# Side-chain swaps in a minibinder against transposase Tn3

The target is transposase Tn3 from Burkholderiaceae, or possibly one domain of it.

Target sequence: MSTVHETIYPVLPAEPGAAELKAAFTPSTAEIRFVRRQSRQEATAVLIMVQLKLLQRLGYFPMLADVPSVIIDHIRIAMRVRTLSRATIARYDVSGTRIRHQKLLRVWLDIRAFDAGETAWLTELALAEARTKIELPDIINVLIEDLVRRRYELPPLATLQRIATQARNDMNEAIYEAITGALDATLIERIDALLVVKAGKSGWDDLKQEPKGNPPEKPV

Starting binder sequence: SARALADEFLEAARRGYSRPTPIAIGVAAAIDILENDPDPDDYPEFLDAFRFYWGLFRRRLRRRARR

All structures and binding outcomes here are computed predictions, and none comes from an experiment.

## Ala13→His/Phe52→Tyr/Phe57→Tyr

Relative to the starting binder, the first template, Ala13→His/Phe52→Tyr/Phe57→Tyr makes the predicted interaction neither stronger nor weaker. In the binder's third helix, Tyr57 keeps the phenylalanine's contacts with target Tyr176, Ile179 and Leu183, and its hydroxyl allows a hydrogen bond to Thr180. Binder positions 13 and 52 make no lasting contact before or after. The pose shifts without evident benefit, and the template is unchanged.

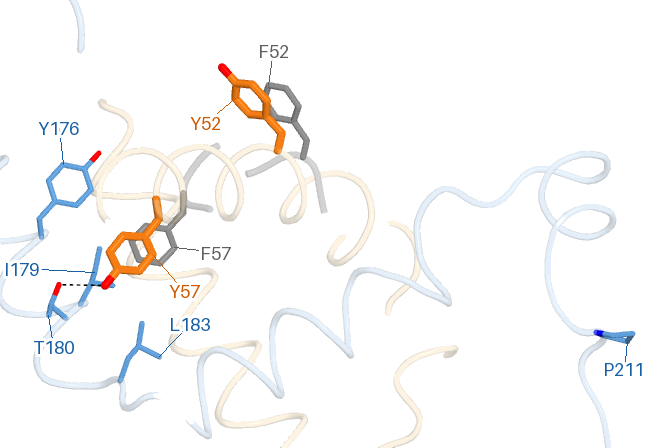
Phe57→Tyr and Phe52→Tyr with target Tyr176, Ile179, Thr180 and Leu183, old side chains in gray, new ones in orange and target residues in blue. The close-ups each come from a single predicted structure, whose polar contacts are dashed; the text counts only contacts that most of the models share.

## Ala13→His/Ser18→Pro/Phe52→Tyr

The Ala13→His/Ser18→Pro/Phe52→Tyr mutant is predicted to engage the target more strongly than the template does. Ser18, in the loop before the binder's second helix, hydrogen-bonds to target Asn172; in a shifted pose, Pro18 lies instead against Arg131, Thr132, Lys133 and Ile134. The other swaps also occur in the preceding, neutral mutant, which suggests that the proline matters most, perhaps by stiffening the loop against this patch. This mutant becomes the template.

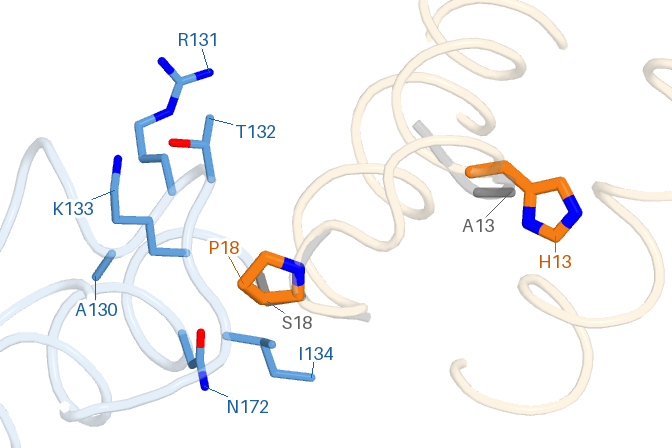
Ser18→Pro and Ala13→His with target Ala130 to Ile134 and Asn172.

## Pro18→Met/Pro20→Gly/Thr21→Val

Pro18→Met/Pro20→Gly/Thr21→Val appears detrimental to predicted binding. The pose moves, and binder Met18 leaves the target's 131–134 patch for Arg168, Met171 and Asn172. In the second helix, Gly20 trades proline's fit against target Asn172, Ile175 and Tyr176 for a backbone hydrogen bond to Asn172. Val21 lacks threonine's hydroxyl and loses the bond to the target's Arg131 backbone. Added flexibility may compound these losses, and the template stays.

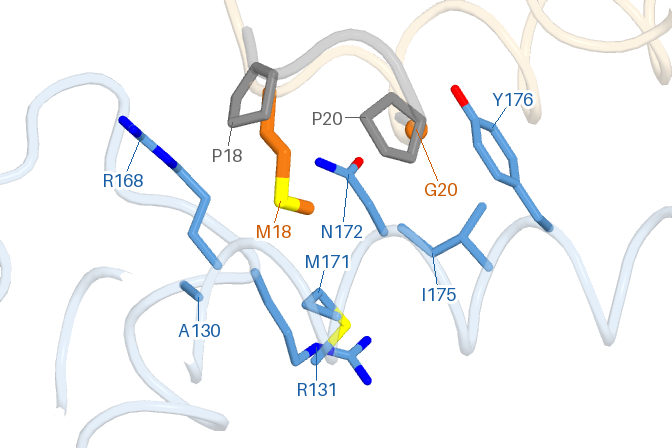
Pro18→Met and Pro20→Gly with target Arg131, Arg168, Met171, Asn172, Ile175 and Tyr176.

## Pro20→Arg/Ile31→Arg/Phe50→Met

For modelled binding to the target, Pro20→Arg/Ile31→Arg/Phe50→Met is detrimental. Binder Arg20 keeps proline's partners and adds hydrogen bonds to target Asn172 and the Ala130 backbone. Arg31 still meets target Leu187 while bonding to the Ala182 backbone, and Met50 remains against Leu195. However, binder Pro18 loses Arg131 and Lys133, and Leu47 loses Leu195. The new bonds apparently fail to repay the poorer fit, and the swaps are dropped.

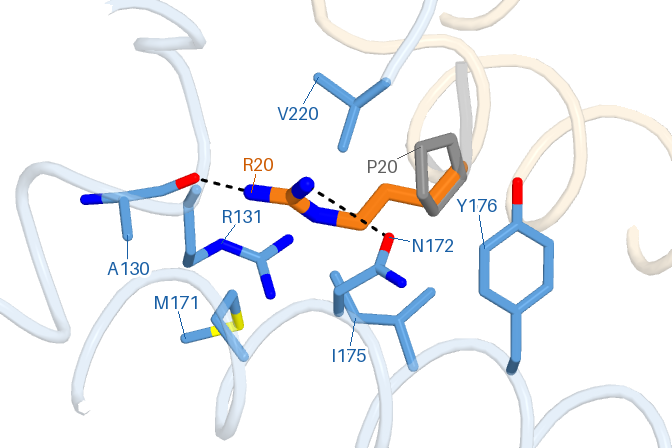
Pro20→Arg with target Ala130, Asn172, Ile175 and Tyr176, the old binder overlaid on the new pose.

## Thr21→Glu/Ala24→Phe/Arg60→Met

Relative to the template, Thr21→Glu/Ala24→Phe/Arg60→Met makes the predicted interaction much weaker. Binder Glu21 loses the bond to target Arg131. Phe24 loses alanine's contact with target Ile179, possibly because the ring cannot fit there. Uncharged Met60 gives up a salt bridge to target Glu173 and contact with Tyr176, meeting Asn172 and Ile175 in a displaced pose. Any of these losses could contribute, and the template is retained.

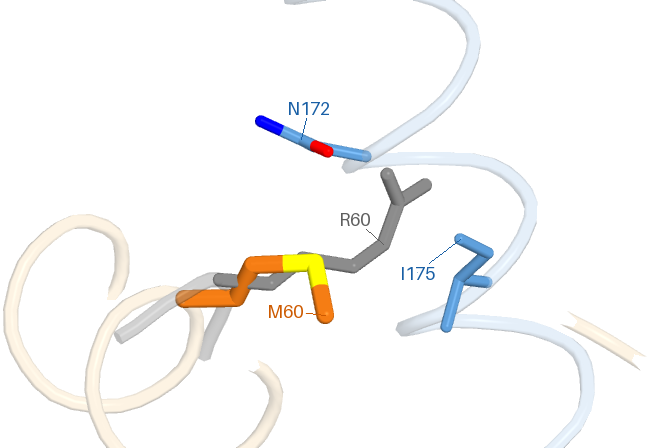
Arg60→Met with target Asn172 and Ile175, the old binder overlaid on the new pose.

## Tyr17→Phe/Pro20→Thr/Ile31→Leu

The Tyr17→Phe/Pro20→Thr/Ile31→Leu mutant is expected to engage the target less strongly than the template does, and is set aside. Binder Phe17 still rests against target Thr132, Thr20 adds a hydrogen bond to Asn172, and Leu31 reaches Leu183 as well as Leu187. These contacts do not explain the decline, though losing proline's rigidity might.

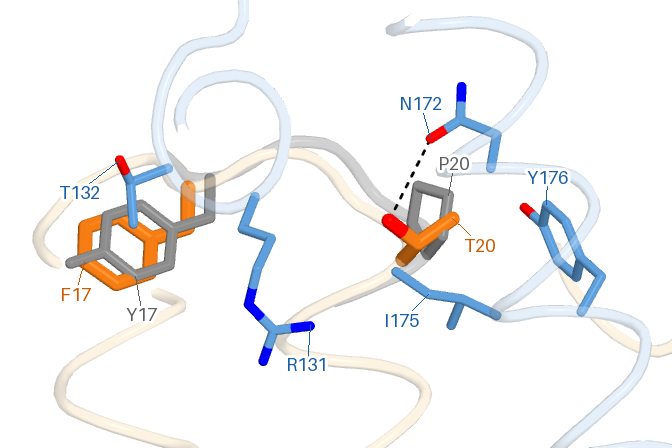
Pro20→Thr and Tyr17→Phe with target Arg131, Thr132, Asn172, Ile175 and Tyr176.

## Arg19→Asp/Pro22→Val/Phe57→Tyr

Arg19→Asp/Pro22→Val/Phe57→Tyr appears beneficial to predicted binding. Binder Tyr57 again adds a hydrogen bond to target Thr180 while preserving the ring's contacts. Asp19, like the arginine, only grazes target Tyr176, and position 22 stays clear of the target. Both may act on the binder's second helix, since aspartate suits a helix start and removing proline frees a backbone amide. Tyr57 also occurs in a neutral mutant, so it cannot take sole credit. All three swaps enter the template.

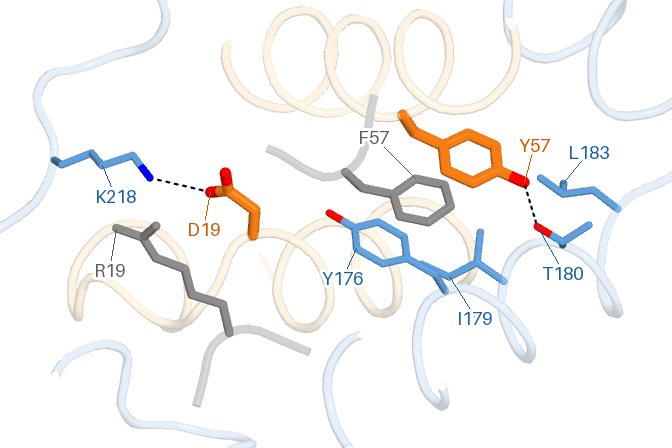
Phe57→Tyr and Arg19→Asp with target Tyr176, Ile179, Thr180, Leu183 and Lys218.

## Pro20→Trp/Asp48→Met/Tyr57→Val

For computed binding, Pro20→Trp/Asp48→Met/Tyr57→Val is strongly detrimental. Binder Trp20 spreads onto target Ile134, Arg168 and Met171 and bonds to the Ala130 backbone, but the pose shifts. Val57 loses target Tyr176 and Thr180 and only brushes Ile179 and Leu183, while Met48 loses marginal contacts. Binder Ala24 and Val27 also part from Ile179 and Leu183, suggesting a loosened hydrophobic center. The template stands.

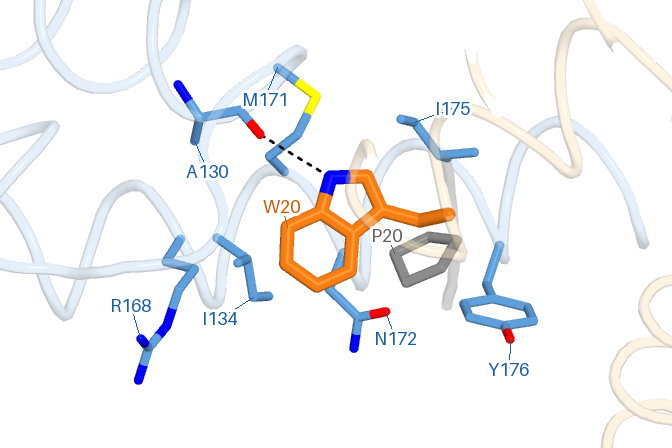
Pro20→Trp with target Ala130, Ile134, Arg168, Met171, Asn172, Ile175 and Tyr176.

## Arg14→Ile/Thr21→Gly/Ile31→Met

Relative to the template, Arg14→Ile/Thr21→Gly/Ile31→Met makes the modelled interaction weaker. In the binder's first helix, Ile14 loses arginine's contact with target Pro219. Gly21 has no hydroxyl for the target's Arg131 backbone, and flexible Met31 only skims Leu187, against which isoleucine sits firmly. Each swap thins the interface, and none is kept.

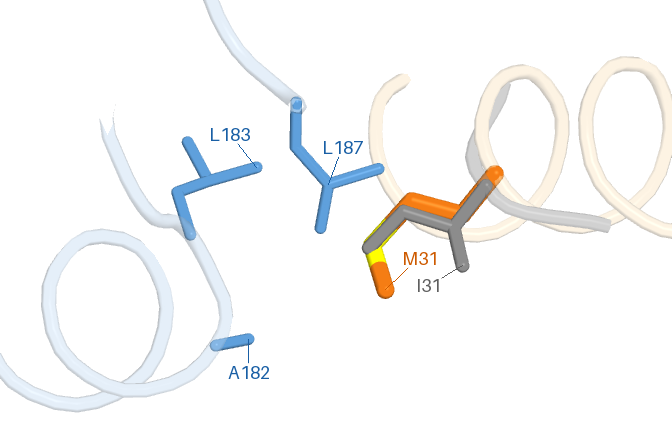
Ile31→Met with target Ala182, Leu183 and Leu187.

## Glu35→Lys/Arg58→Val/Leu61→Val

The Glu35→Lys/Arg58→Val/Leu61→Val mutant is predicted to engage the target about as strongly as the template, which remains in place. Binder Val58 gives up both a salt bridge to target Asp192 and contact with Ile188. Val61 loses only glancing contacts, and position 35 has none either way. The salt bridge thus seems dispensable, perhaps because water competes for its charges.

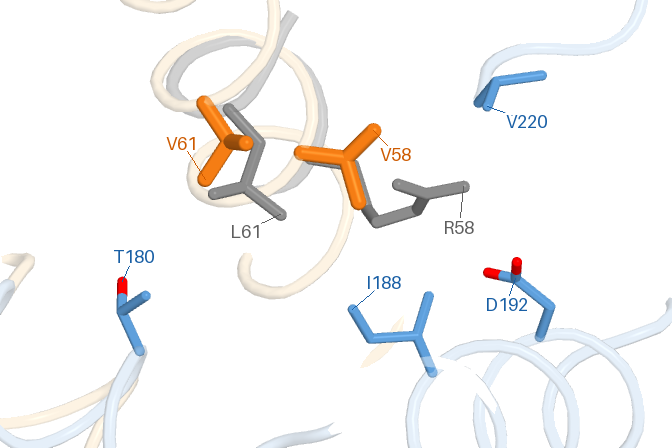
Arg58→Val and Leu61→Val with target Thr180, Ile188 and Asp192.

## Pro18→Gln/Leu34→Met/Leu47→Phe

Pro18→Gln/Leu34→Met/Leu47→Phe appears detrimental to modelled binding. Binder Gln18 turns from the target's 131–134 patch to Arg168 and Asn172, and Thr21 loses its bond to Arg131. Met34 stays against target Arg190, Ile191 and Leu194, but its backbone no longer bonds to Arg190. Phe47 keeps target Leu194 and Leu195 and adds Lys198. The released loop is a plausible cause, and the template is unchanged.

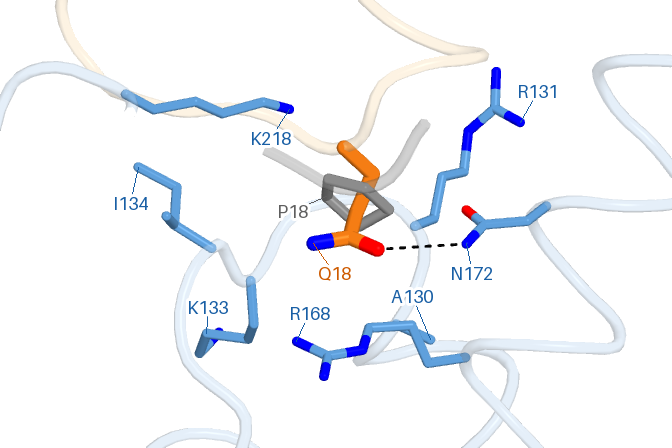
Pro18→Gln with target Arg131, Lys133, Ile134, Arg168 and Asn172.

## Tyr17→Glu/Arg51→Met/Leu61→Tyr

For predicted binding, Tyr17→Glu/Arg51→Met/Leu61→Tyr is detrimental. Binder Glu17 keeps target Thr132, and Tyr61 settles against Thr180. In the third helix, Met51 cannot replace arginine's hydrogen bond to the target's Leu195 backbone, and leaves Leu195 and Val197 for Ala199, Trp204 and Leu207. Those hydrophobic contacts may be a poor exchange for a polar anchor. The swaps are discarded.

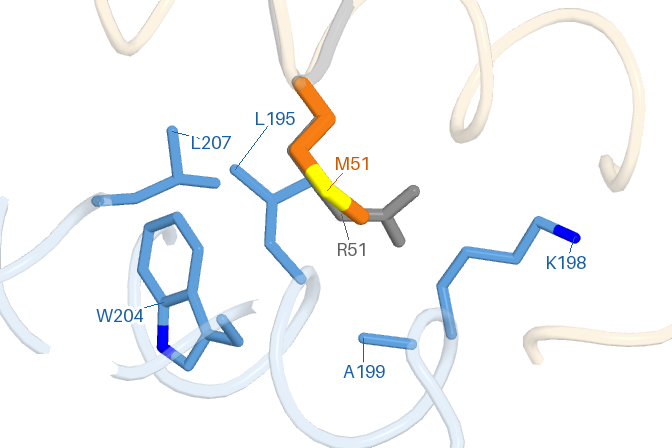
Arg51→Met with target Leu195, Ala199, Trp204 and Leu207, the old binder overlaid on the new pose.

## Pro20→Asn/Thr21→Ile/Arg51→Lys

Relative to the template, Pro20→Asn/Thr21→Ile/Arg51→Lys makes the computed interaction far weaker. Binder Asn20 hydrogen-bonds to target Asn172, but Ile21 loses the Arg131 bond, and binder Tyr17 and Pro18 both lose Thr132. Lys51 retains the positive charge yet scarcely reaches target Leu195, suggesting that arginine's length and hydrogen-bonding geometry count. This mutant is not carried forward.

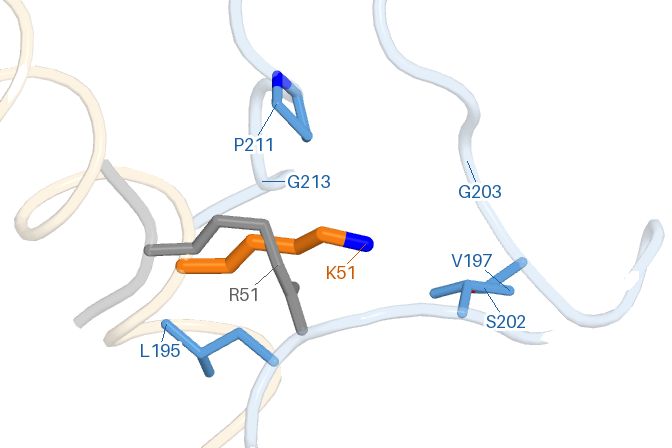
Arg51→Lys with target Leu195 and Val197.

## Pro18→Ser/Asp19→Pro/Tyr52→Phe

The Pro18→Ser/Asp19→Pro/Tyr52→Phe mutant is predicted to engage the target less strongly than the template does. Binder Ser18 forms a backbone hydrogen bond with target Thr132 but loses the rest of the patch, of which Pro19 recovers only Ile134. Phe52 loses the contact that Tyr52 now makes with target Pro215. A proline one position along seems no substitute, and the template stays.

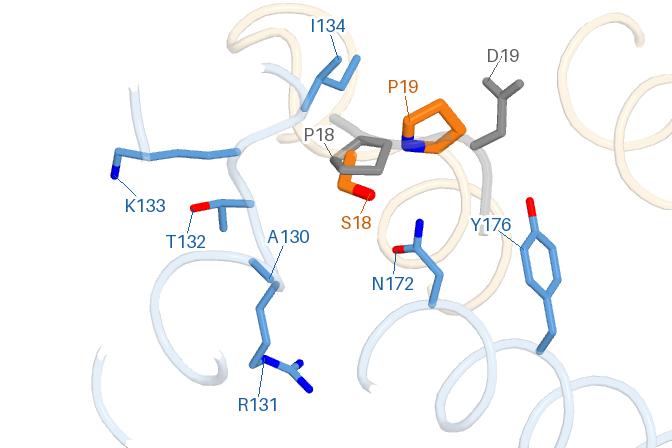
Pro18→Ser and Asp19→Pro with target Ala130 to Ile134, Asn172 and Tyr176.

## Arg15→Lys/Leu47→Phe/Tyr53→Glu

Arg15→Lys/Leu47→Phe/Tyr53→Glu appears inconsequential for predicted binding and is not adopted. Binder positions 15 and 53 have no lasting target contact, while Phe47 covers target Leu194 and Leu195 as leucine does. This hydrophobic site apparently accepts either side chain, making Phe47 an unlikely cause of the earlier decline alongside Gln18 and Met34.

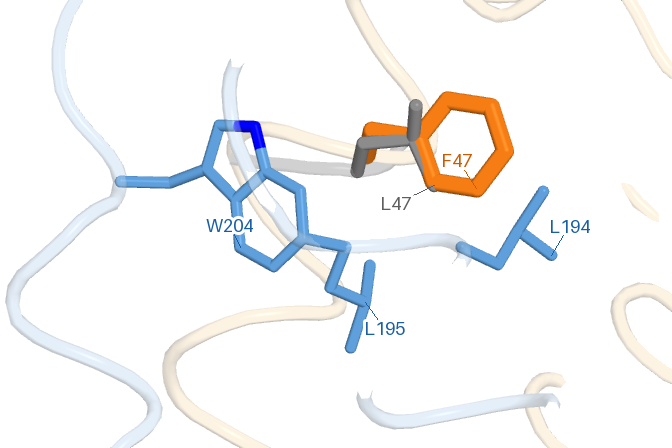
Leu47→Phe with target Leu194, Leu195 and Trp204.

## Arg14→Gln/Tyr17→Phe/Arg58→Ile

For modelled binding, Arg14→Gln/Tyr17→Phe/Arg58→Ile is neutral, and the template is retained. Binder Gln14 loses target Pro219, Ile58 loses the Asp192 salt bridge, and Phe17 stays against Thr132. Both arginines and the tyrosine hydroxyl therefore seem expendable, which points to Thr20 or Leu31 in the earlier Phe17 mutant.

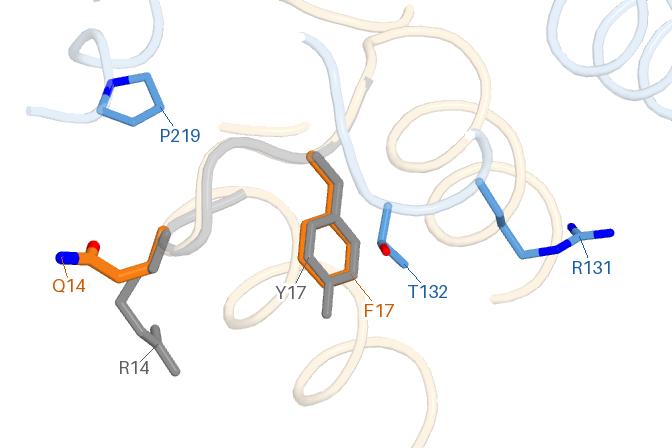
Tyr17→Phe and Arg14→Gln with target Arg131, Thr132 and Pro219.

## Leu34→Ile/Glu45→Pro/Asp48→Gly

Relative to the template, Leu34→Ile/Glu45→Pro/Asp48→Gly leaves the predicted interaction about the same. Binder Ile34 loses target Leu194 but keeps Arg190, Ile191 and the backbone hydrogen bond to Arg190, which may suffice. Position 45 makes no contact, and Gly48 gives up only faint ones with target Trp204 and Pro216. The template does not change.

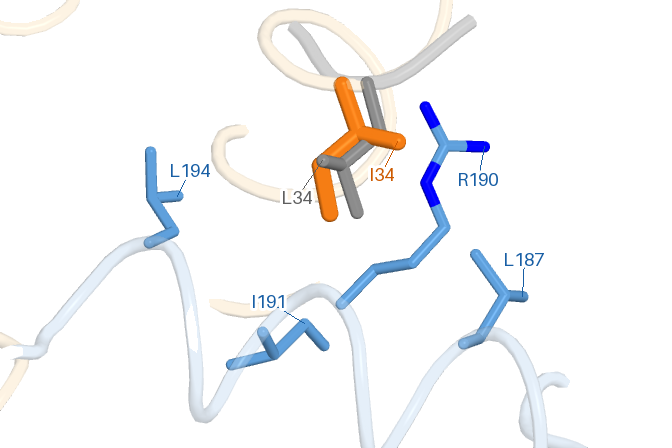
Leu34→Ile with target Leu187, Arg190, Ile191 and Leu194.

## Tyr17→Ile/Pro40→Ile/Arg58→Trp

The Tyr17→Ile/Pro40→Ile/Arg58→Trp mutant is expected to engage the target less strongly than the template does, and is dropped. The binder's loop residues Ile17 and Ile40 still meet target Thr132 and Leu194, respectively. Trp58 keeps target Ile188 without the Asp192 salt bridge, a loss tolerated with valine and isoleucine. The contacts leave the decline unexplained, although tryptophan's bulk or altered loops could contribute.

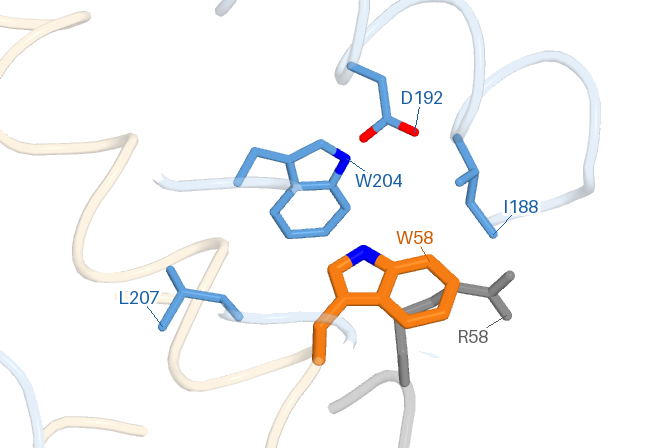
Arg58→Trp with target Ile188, Asp192, Trp204 and Leu207.

## The final binder

The best design carries Ala13→His/Ser18→Pro/Arg19→Asp/Pro22→Val/Phe52→Tyr/Phe57→Tyr. It is predicted to bind far better than the starting binder, with a confidently modelled interface.

Final binder sequence: SARALADEFLEAHRRGYPDPTVIAIGVAAAIDILENDPDPDDYPEFLDAFRYYWGLYRRRLRRRARR

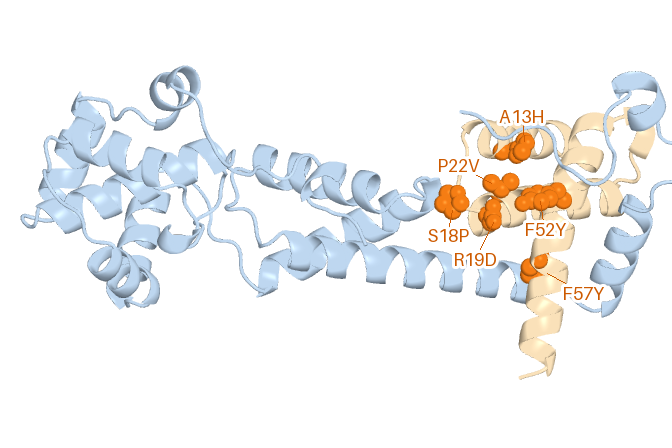
The whole final complex, with the target in pale blue, the binder in pale orange and side chains that differ from the start as orange spheres.

## What the predictions favor

The predictions favor a close hydrophobic fit along the target's surface from Tyr176 to Leu195. The binder supplies a small Ala24 against Ile179, Val27 against Leu183, Ile31 against Leu187, and leucine or isoleucine at 34 against Ile191. Leucine or phenylalanine at binder position 47 covers Leu194 and Leu195. Binder Trp54, never varied, and Tyr57 combine aromatic contact with hydrogen bonds to target Asp192 and Thr180, respectively.

Beside the target's 131–134 patch and Asn172, the favored binder has an aromatic residue at 17, prolines at 18 and 20, and Thr21 bonded to the Arg131 backbone. Elsewhere, binder Arg51 bonds to the target's Leu195 backbone, and Arg60 and Arg64 pair with Glu173, whereas the Arg58 salt bridge appears optional.

Every mutant that replaces Pro18, Pro20, Thr21, Ile31 or Arg51 in the binder is predicted to bind more weakly, although each carries other swaps too. The predictions thus argue against changing these residues, adding bulk at 24, removing the ring at 57, or trading a close fit for extra hydrogen bonds.